Nanobody replacements against a helix-turn-helix protein

Target, a helix-turn-helix domain-containing protein from Hyphomicrobiales: MSRQKLFNIFSIKFNHTYHLGVWVNLTSEHLRAARALLRWEQTELANKSGVSKPTVARLEAKPGVISAHGPTIAALRSALEHAGIEFLNDGRPGVRLTPRGEV

Starting nanobody: QVQLVESGGGLVQPGGSLRLSCAASGFTLSEYDMGWFRQDPGKEREFVAALYSPSGSTAYADSVKGRFTISRDNAKNTLYLQMNNPKPEDTAVYYCARRTYTGSSRRASNYAYWGQGTQVTVSS

Folding the sequences together gives this model.
Amino acid sequence: MSRQKLFNIFSIKFNHTYHLGVWVNLTSEHLRAARALLRWEQTELANKSGVSKPTVARLEAKPGVISAHGPTIAALRSALEHAGIEFLNDGRPGVRLTPRGEV
Amino acid sequence: QVQLVESGGGLVQPGGSLRLSCAASGFTLSEYDMGWFRQDPGKEREFVAALYSPSGSTAYADSVKGRFTISRDNAKNTLYLQMNNPKPEDTAVYYCARRTYTGSSRRASNYAYWGQGTQVTVSS
Repeated sequence: MSRQKLFNIFSIKFNHTYHLGVWVNLTSEHLRAARALLRWEQTELANKSGVSKPTVARLEAKPGVISAHGPTIAALRSALEHAGIEFLNDGRPGVRLTPRGEV
Repeated sequence: QVQLVESGGGLVQPGGSLRLSCAASGFTLSEYDMGWFRQDPGKEREFVAALYSPSGSTAYADSVKGRFTISRDNAKNTLYLQMNNPKPEDTAVYYCARRTYTGSSRRASNYAYWGQGTQVTVSS
């Protein structure tokens, strides 16, 4: 990506989600890895997403695709993407962190 | 440039109300966690309230819970602290701040951007 403007944190909030168009099923591993990249405790994810800490803990405890209602999954995804997380879906599942407002 | 400017401070009687404002410029306020702190001379800044983004979740110091409300107006890029039923012990300089570092939103050391403060005096 030679044009960082399209992928900066601000664009991720409004444009990146629309342009990617690909839905990644979130897993317990995605949540834990994203938190590690951000240096977030479960309480931080709970506060940023509005999902209760007990729910975050429960969803992270079981391996694999998280089992929750759509709004809960969307809230977790939104909080993590807002902080700069990108979820990867190319057959090699993973997460990466795009620096906020940095060169 | 990131800038935070508090206003609305002054003298208030116990049991009255006062609303503090914090005008933000240089960033979109709703994209960051924000906080209110207060300070007496010679003491450390004391946590008052926090507002998390993007959820809009809030946290309060026990001493103000039920009396103070943190909120924001995204159109005006402004953070508020509504102070209902203030007590003499609420007398302090009030600061708004933007959270920068990971860690508790209740710790002033996790905030790198601060306003210059507004004085609130609750008559005894």

The target site spans helical residues, including Leu38, Glu44, Asn47, Lys48, Ser49 and His82, and loop residues such as Arg39, Trp40 and Arg100. All structures and binding outcomes here come from computer prediction, not measurement.

Numbering is sequential along each chain and follows no antibody scheme. Every replacement is in the nanobody, and each mutant is built from and compared with the parent, the best design so far.

1. Asp33 in CDR1 forms a salt bridge with target Lys48, while Tyr52 in CDR2 hydrogen-bonds to target Asn47. What do Asp33→Tyr and Tyr52→Ser do? Prediction: The pair is computed to be unfavorable, and the parent stays. No reliable binding arrangement emerges. Losing either the charge pair or the aromatic ring could be responsible.

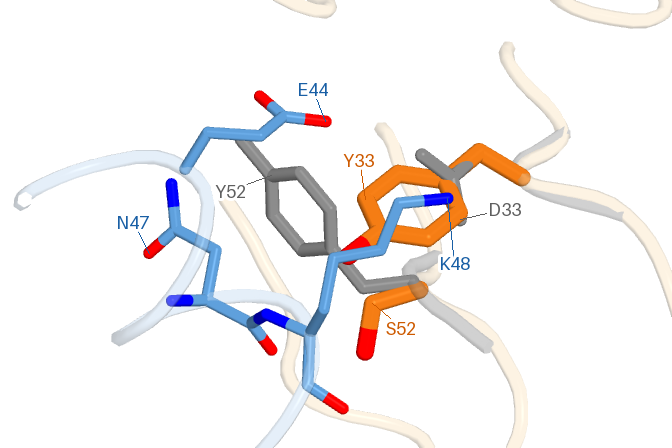
Asp33→Tyr and Tyr52→Ser are laid onto the parent's pose, with old side chains gray, new ones orange, and target Glu44, Asn47 and Lys48 blue. Here and below, any dashes link polar atoms that lie close in one sampled model; the text follows the consensus of the predictions, so the two can differ.

2. Ser57 in CDR2 grazes target Asn47 and Gly50, while Thr102 in CDR3 hydrogen-bonds to the target's Leu38 backbone and rests on its Arg39. How do Ser57→Asn and Thr102→Ala fare? Prediction: This mutant is expected to be a weaker binder. Its placement is uncertain. Alanine lacks threonine's hydroxyl, a plausible cost, though Asn57 may contribute.

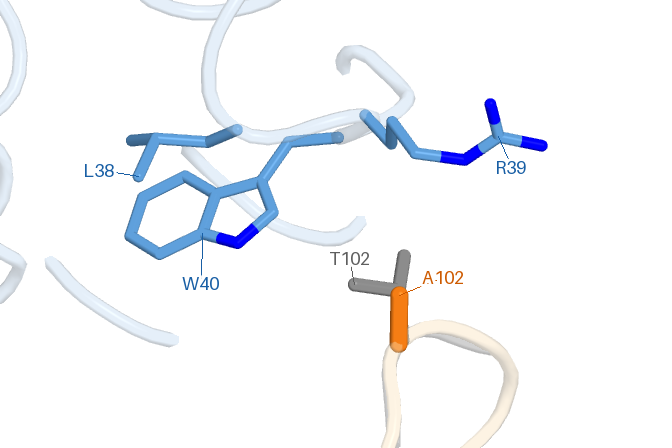
Thr102→Ala is overlaid on the parent's pose beside target Leu38, Arg39 and Trp40.

3. Ser30 in CDR1 has no steady contact, whereas Ser55 in CDR2 hydrogen-bonds to the target backbone at Asn47 and Lys48. What follows from Ser30→Trp with Ser55→Gln? Prediction: The combination is computed to be unfavorable. The complex is poorly defined. Glutamine may be too long for serine's close approach to the backbone, but the tryptophan's effect cannot be separated.

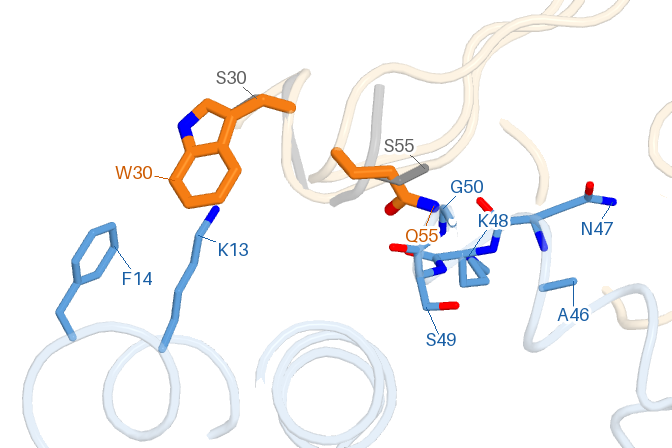
Ser55→Gln and Ser30→Trp appear on the parent's pose with target Lys13, Phe14 and Ala46 through Gly50.

4. Tyr32 in CDR1 lies against target Arg100, and Ser55 against target Ser49. What is the effect of Tyr32→His plus Ser55→Trp? Prediction: A weaker binder is expected. No contacts can be assigned with confidence. Histidine offers the arginine a smaller ring, and tryptophan may crowd the serine's niche.

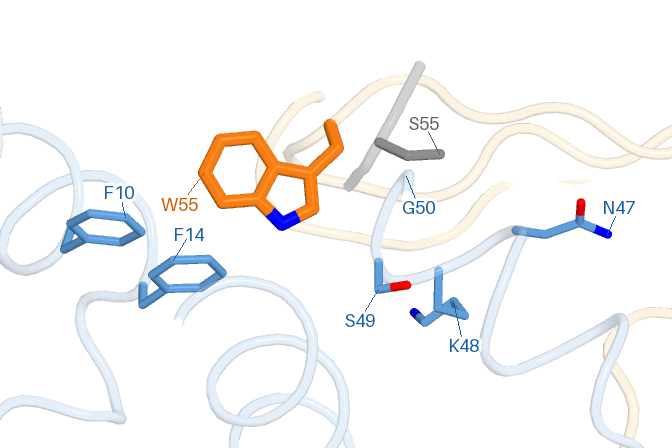
Ser55→Trp is shown with target Phe10, Phe14 and Asn47 through Gly50.

5. Ser55 bonds to the target backbone at Asn47 and Lys48. What does Ser55→Asp do alone? Prediction: This replacement is computed to be unfavorable. The mutant finds no dependable pose. Ionized aspartate cannot donate a side-chain hydrogen bond to a carbonyl, which suggests that the position suits a small donor.

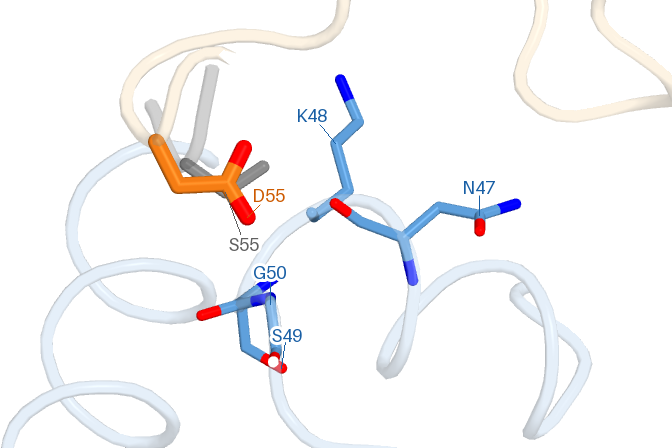
Ser55→Asp is superimposed on the parent's pose near target Asn47 through Gly50.

6. In CDR2, Ser53 brushes target Lys48 and His82, and Pro54 sits against target Ala79 and His82. How does the mutant with Ser53→Tyr and Pro54→Gln compare? Prediction: It is expected to be a weaker binder. Its docking is unresolved. Added bulk, or the loss of proline's restraint on the loop, might disturb the fit.

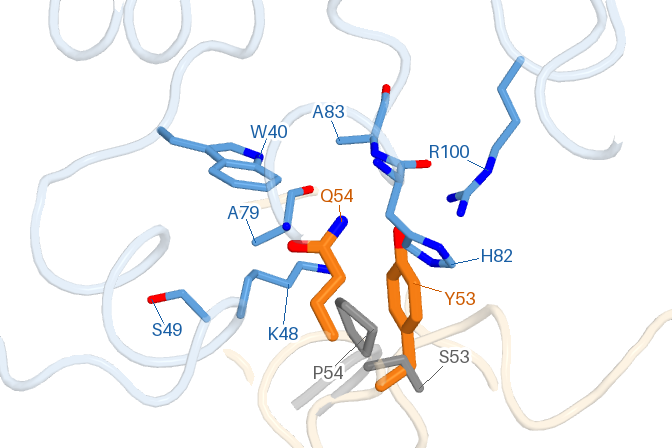
Pro54→Gln and Ser53→Tyr are placed on the parent's pose with target residues including Lys48, Ala79 and His82.

7. Asp33 pairs with target Lys48, and Thr102 meets target Leu38 and Arg39. What happens with Asp33→Asn and Thr102→Tyr? Prediction: Together they are computed to be unfavorable. No trustworthy interface results. Asparagine keeps aspartate's shape without its charge, and tyrosine is much larger than threonine, so either could matter.

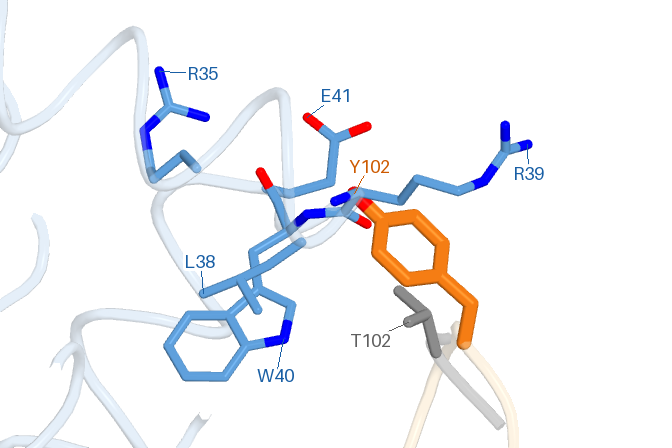
Thr102→Tyr is laid onto the parent's pose beside target Arg35 and Leu38 through Glu41.

8. Thr102 hydrogen-bonds to the backbone of target Leu38. What comes of Thr102→Met by itself? Prediction: The mutant is expected to be a weaker binder. Its orientation remains uncertain. Methionine is long, flexible and without a hydroxyl, so this parent probably benefits from threonine's compact, polar side chain.

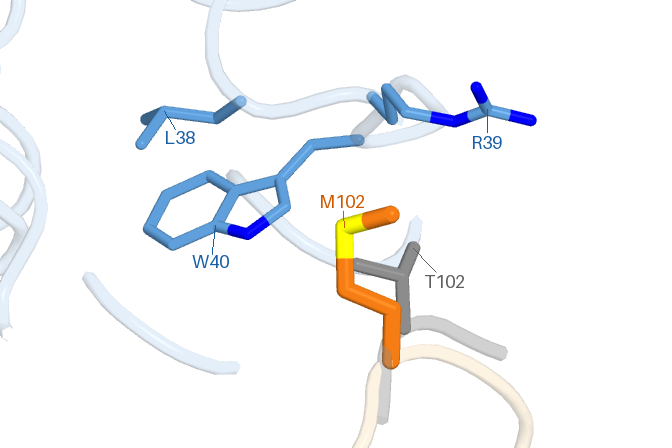
Thr102→Met appears with target Leu38, Arg39 and Trp40.

9. With Asp33 facing target Lys48 and Thr102 touching target Leu38 and Arg39, what do Asp33→Asn and Thr102→Ser yield? Prediction: The result is computed to be unfavorable, leaving the starting design as parent. There is no convincing pose. Serine preserves the hydroxyl, so the cost may lie in threonine's missing methyl group or the lost salt bridge.

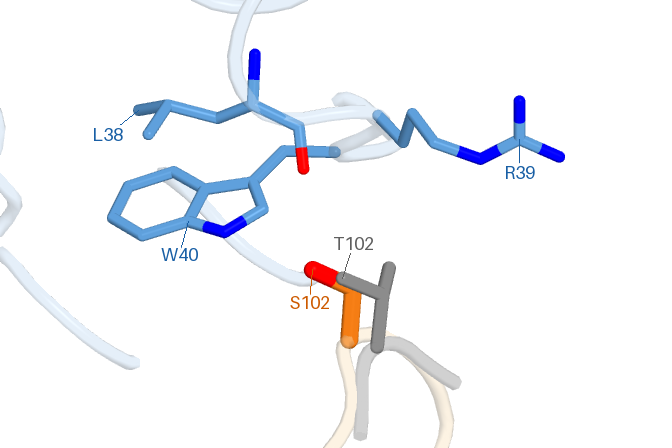
Thr102→Ser is overlaid on the parent's pose near target Leu38, Arg39 and Trp40.

10. Glu31 in CDR1 rests on target His82 and hydrogen-bonds through its own backbone to that residue and target Arg100. Ser53 lightly touches target Lys48 and His82. What do Glu31→Asn and Ser53→Thr bring? Prediction: A much stronger binder is expected, and it becomes the parent. Thr53 lies against target His82 and its backbone bonds to target Lys48. Asn31 only skims that histidine, and Thr102 loses its contacts with target Leu38 and Arg39. The added methyl group may improve the CDR2 fit, but neither replacement can be credited alone.

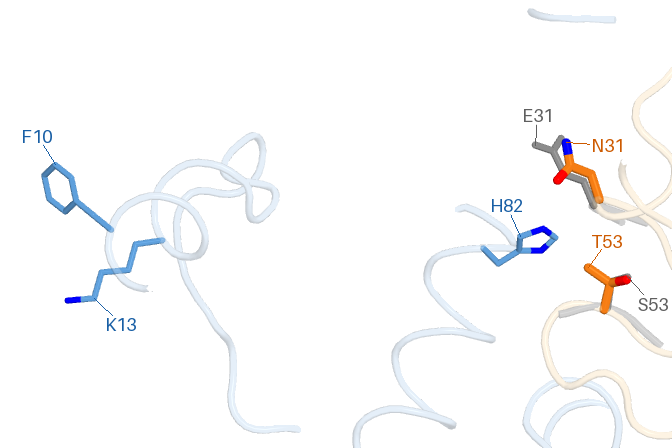
Glu31→Asn and Ser53→Thr are shown with target Phe10, Lys13 and His82.

11. Thr53 now contacts target Lys48 and His82, and Ser55 bonds to the target backbone nearby. How do Thr53→Leu and Ser55→Ile perform? Prediction: They are computed to be strongly unfavorable. The nanobody cannot be placed reliably. Two small hydroxyl-bearing residues become larger hydrocarbons, probably a poor match for this polar surface.

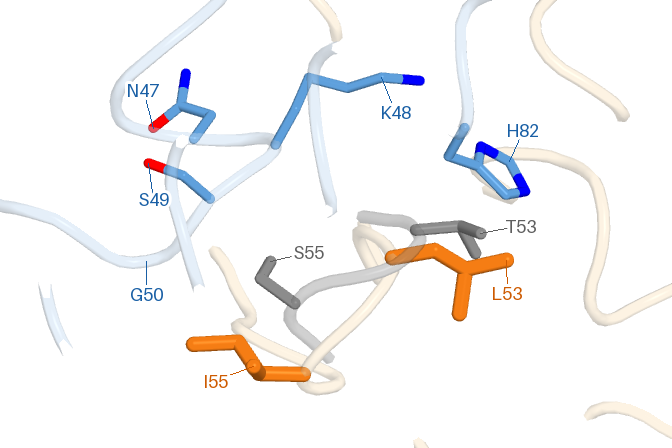
Ser55→Ile and Thr53→Leu sit on the parent's pose with target Asn47 through Gly50 and His82.

12. Asn31 just reaches target His82, while Tyr52 lies along target Asn47. What results from Asn31→Phe and Tyr52→Gln? Prediction: This is expected to be a much weaker binder. Its binding geometry is unclear. Glutamine lacks tyrosine's broad packing face, although the bulky phenylalanine could equally be at fault.

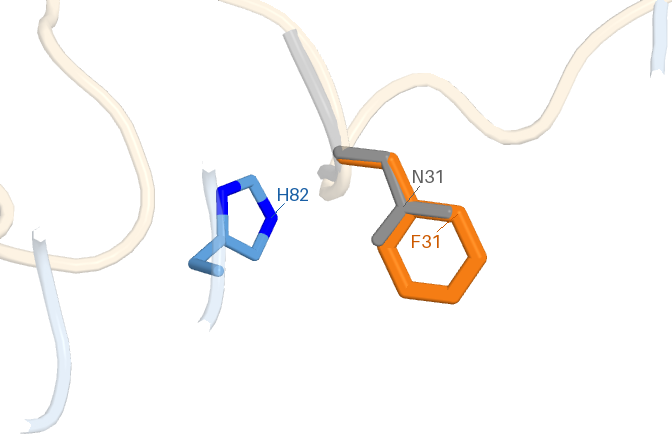
Asn31→Phe is superimposed on the parent's pose beside target His82.

13. Asp33 holds its salt bridge to target Lys48, and Gly103 in CDR3 grazes target Glu44. What about Asp33→Gly with Gly103→Leu? Prediction: The pair is computed to be highly unfavorable. No well-defined complex forms in the model. Removing the acid, crowding CDR3, or both may explain this.

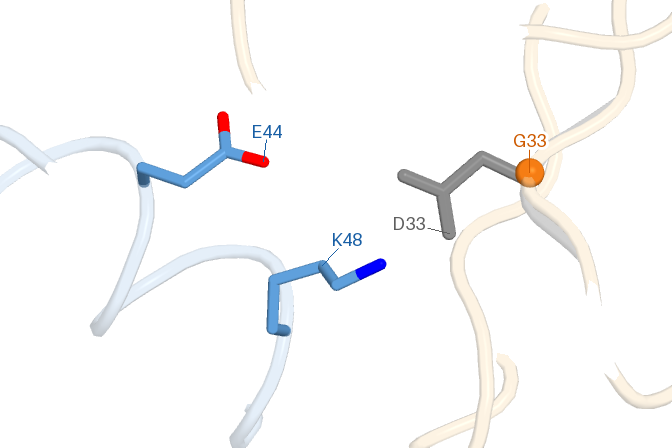
Asp33→Gly appears on the parent's pose with target Glu44 and Lys48.

14. Arg99 in CDR3 forms a salt bridge with target Glu44 and lies near the like charge of target Lys48. What does Arg99→Tyr do? Prediction: The replacement is computed to be favorable and is carried forward. The pose shifts, with Tyr99 hydrogen-bonding to target Trp40 and leaning on target Lys48. Tyr32 gains packing against target Arg100. Tyr52 loses its hydrogen bond to target Asn47 but settles against the lysine, while Asp33 stops packing there. Relief of repulsion from that lysine plausibly outweighs the lost salt bridge.

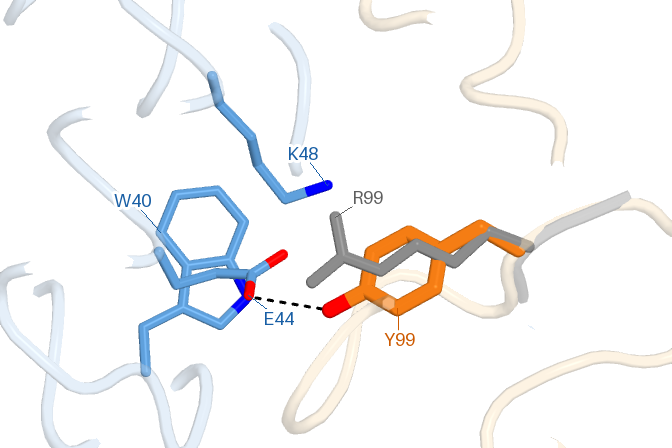
Arg99→Tyr is shown with target Trp40, Glu44 and Lys48, the old binder laid onto the new pose.

15. Tyr99 touches target Trp40 and Lys48, whereas Arg106 in CDR3 has no lasting contact. How do Tyr99→Asp and Arg106→Leu fare? Prediction: The mutant is expected to be a stronger binder, and both replacements enter the parent. Asp99 forms a salt bridge with target Lys48 despite nearby target Glu44. Binder Thr100 now rests on target Gly101, and the backbone of binder Tyr101 bonds to target Trp40. The trend from positive to neutral to negative suggests that the lysine governs position 99, though Leu106, still without steady contact, could help indirectly.

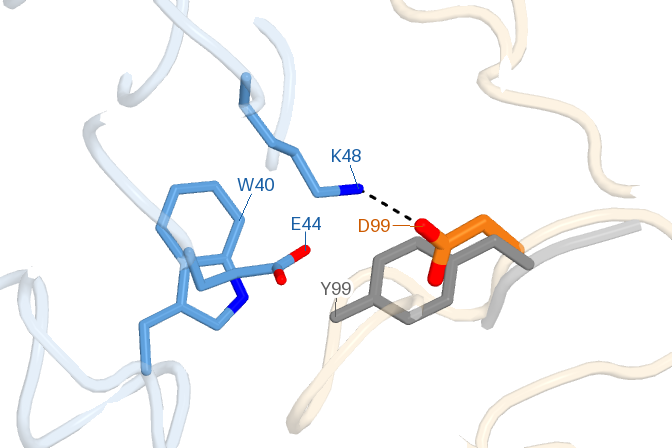
Tyr99→Asp appears beside target Trp40, Glu44 and Lys48.

16. Gly103 now shares a backbone-to-backbone hydrogen bond with target Leu38. What is the effect of Gly103→Arg? Prediction: A far weaker binder is expected. No credible pose is found. This close approach may depend on glycine's small size and flexibility, and nearby target Arg39 could also repel an arginine.

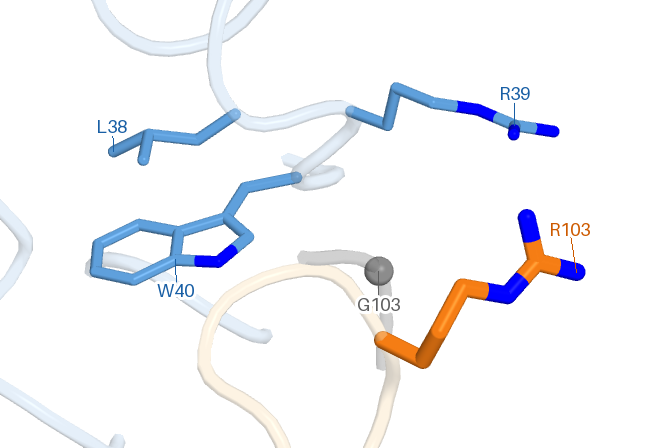
Gly103→Arg is drawn with target Leu38, Arg39 and Trp40.

17. Tyr32 rests on target Arg100, while Ser55 bonds to the target's Lys48 backbone and touches its Ser49. What follows from Tyr32→Thr and Ser55→Pro? Prediction: The combination is computed to be unfavorable. Thr32 only brushes target His82 and Arg100, and Pro55 keeps the packing but not the hydrogen bond. Binder Thr100 also stops packing against target Gly101. Any of these losses might account for the result.

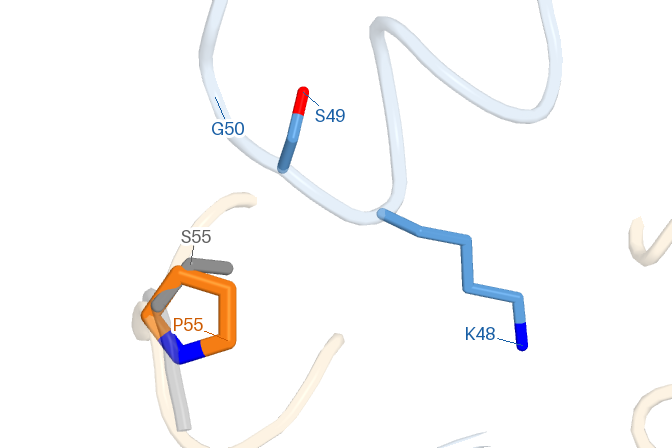
Ser55→Pro is shown near target Lys48, Ser49 and Gly50.

18. Tyr52 lies across target Asn47 and Lys48, and Ala112 in CDR3 just reaches target Glu102. What do Tyr52→Leu and Ala112→His produce? Prediction: The mutant is expected to be a much weaker binder. Leu52 keeps both neighbors, His112 hydrogen-bonds to target Glu102, and Thr53 gains a bond to target His82. However, Asp33 approaches the like charge of target Glu44, and binder Thr100 loses its packing on target Gly101. These mixed changes do not readily explain so large a decline.

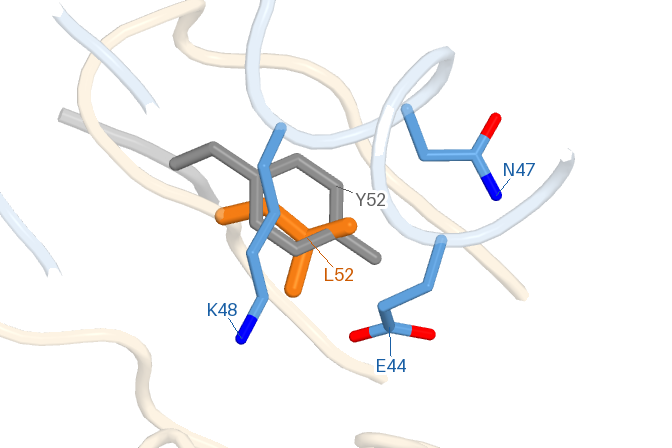
Tyr52→Leu appears with target Glu44, Asn47 and Lys48.

19. Tyr32 contacts target Arg100, and Gly103 bonds to the backbone of target Leu38. How do Tyr32→Arg and Gly103→Asp compare with the parent? Prediction: They are computed to be strongly unfavorable, so the parent stays. Asp103 keeps the backbone bond and adds a salt bridge to target Arg39. Arg32 bonds to the target backbone at Gly101 and Val103 but sits beside positive target Arg100. Binder Thr100 loses its hold on target Gly101, as does Thr102 on target Arg39. Repulsion and disturbed CDR3 contacts may outweigh the new bonds.

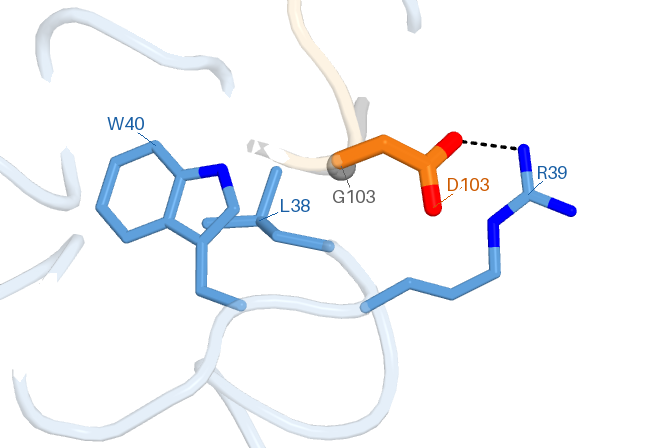
Gly103→Asp is drawn beside target Leu38, Arg39 and Trp40.

The best design overall is mutant 15, carrying Glu31→Asn, Ser53→Thr, Arg99→Asp and Arg106→Leu relative to the start. Its interface is confidently modelled, and it is expected to be a much stronger binder than the starting nanobody.

Final sequence: QVQLVESGGGLVQPGGSLRLSCAASGFTLSNYDMGWFRQDPGKEREFVAALYTPSGSTAYADSVKGRFTISRDNAKNTLYLQMNNPKPEDTAVYYCARDTYTGSSLRASNYAYWGQGTQVTVSS

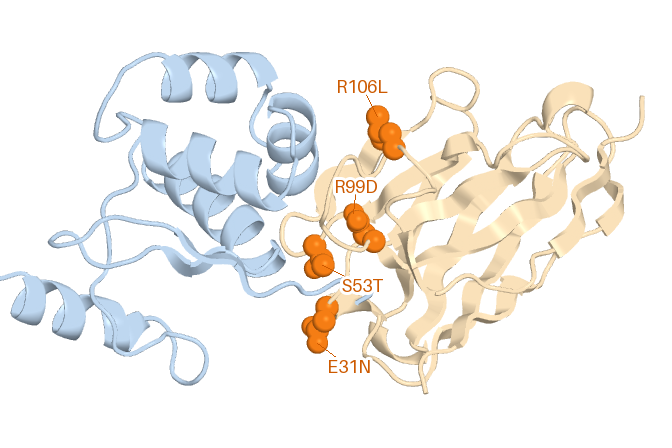
The final complex shows the target in pale blue and the binder in pale orange, with side chains that differ from the start as orange spheres.

The predictions favor a binder that surrounds target Lys48 with acids at positions 33 and 99 and a tyrosine at 52. At 99, complementing this lysine appears to matter more than pairing with target Glu44. Around target His82 and Arg100, they favor compact Thr53 and Pro54, aromatic Tyr32 and Tyr101, and backbone bonds from Asn31, although the evidence here comes from contacts and paired replacements.

Where the chains approach closely, the predictions favor small residues: Ser55 to bond with the target backbone, Thr102 against target Arg39, and Gly103 beside target Leu38. Binder Thr100 on target Gly101 and Ser105 bonding to target Glu44 complete the modelled interface. The choices to avoid appear to be positive charge at 99, larger side chains at 55, 102 or 103, and, less certainly, removal of the acid at 33 or the tyrosines at 32 and 52.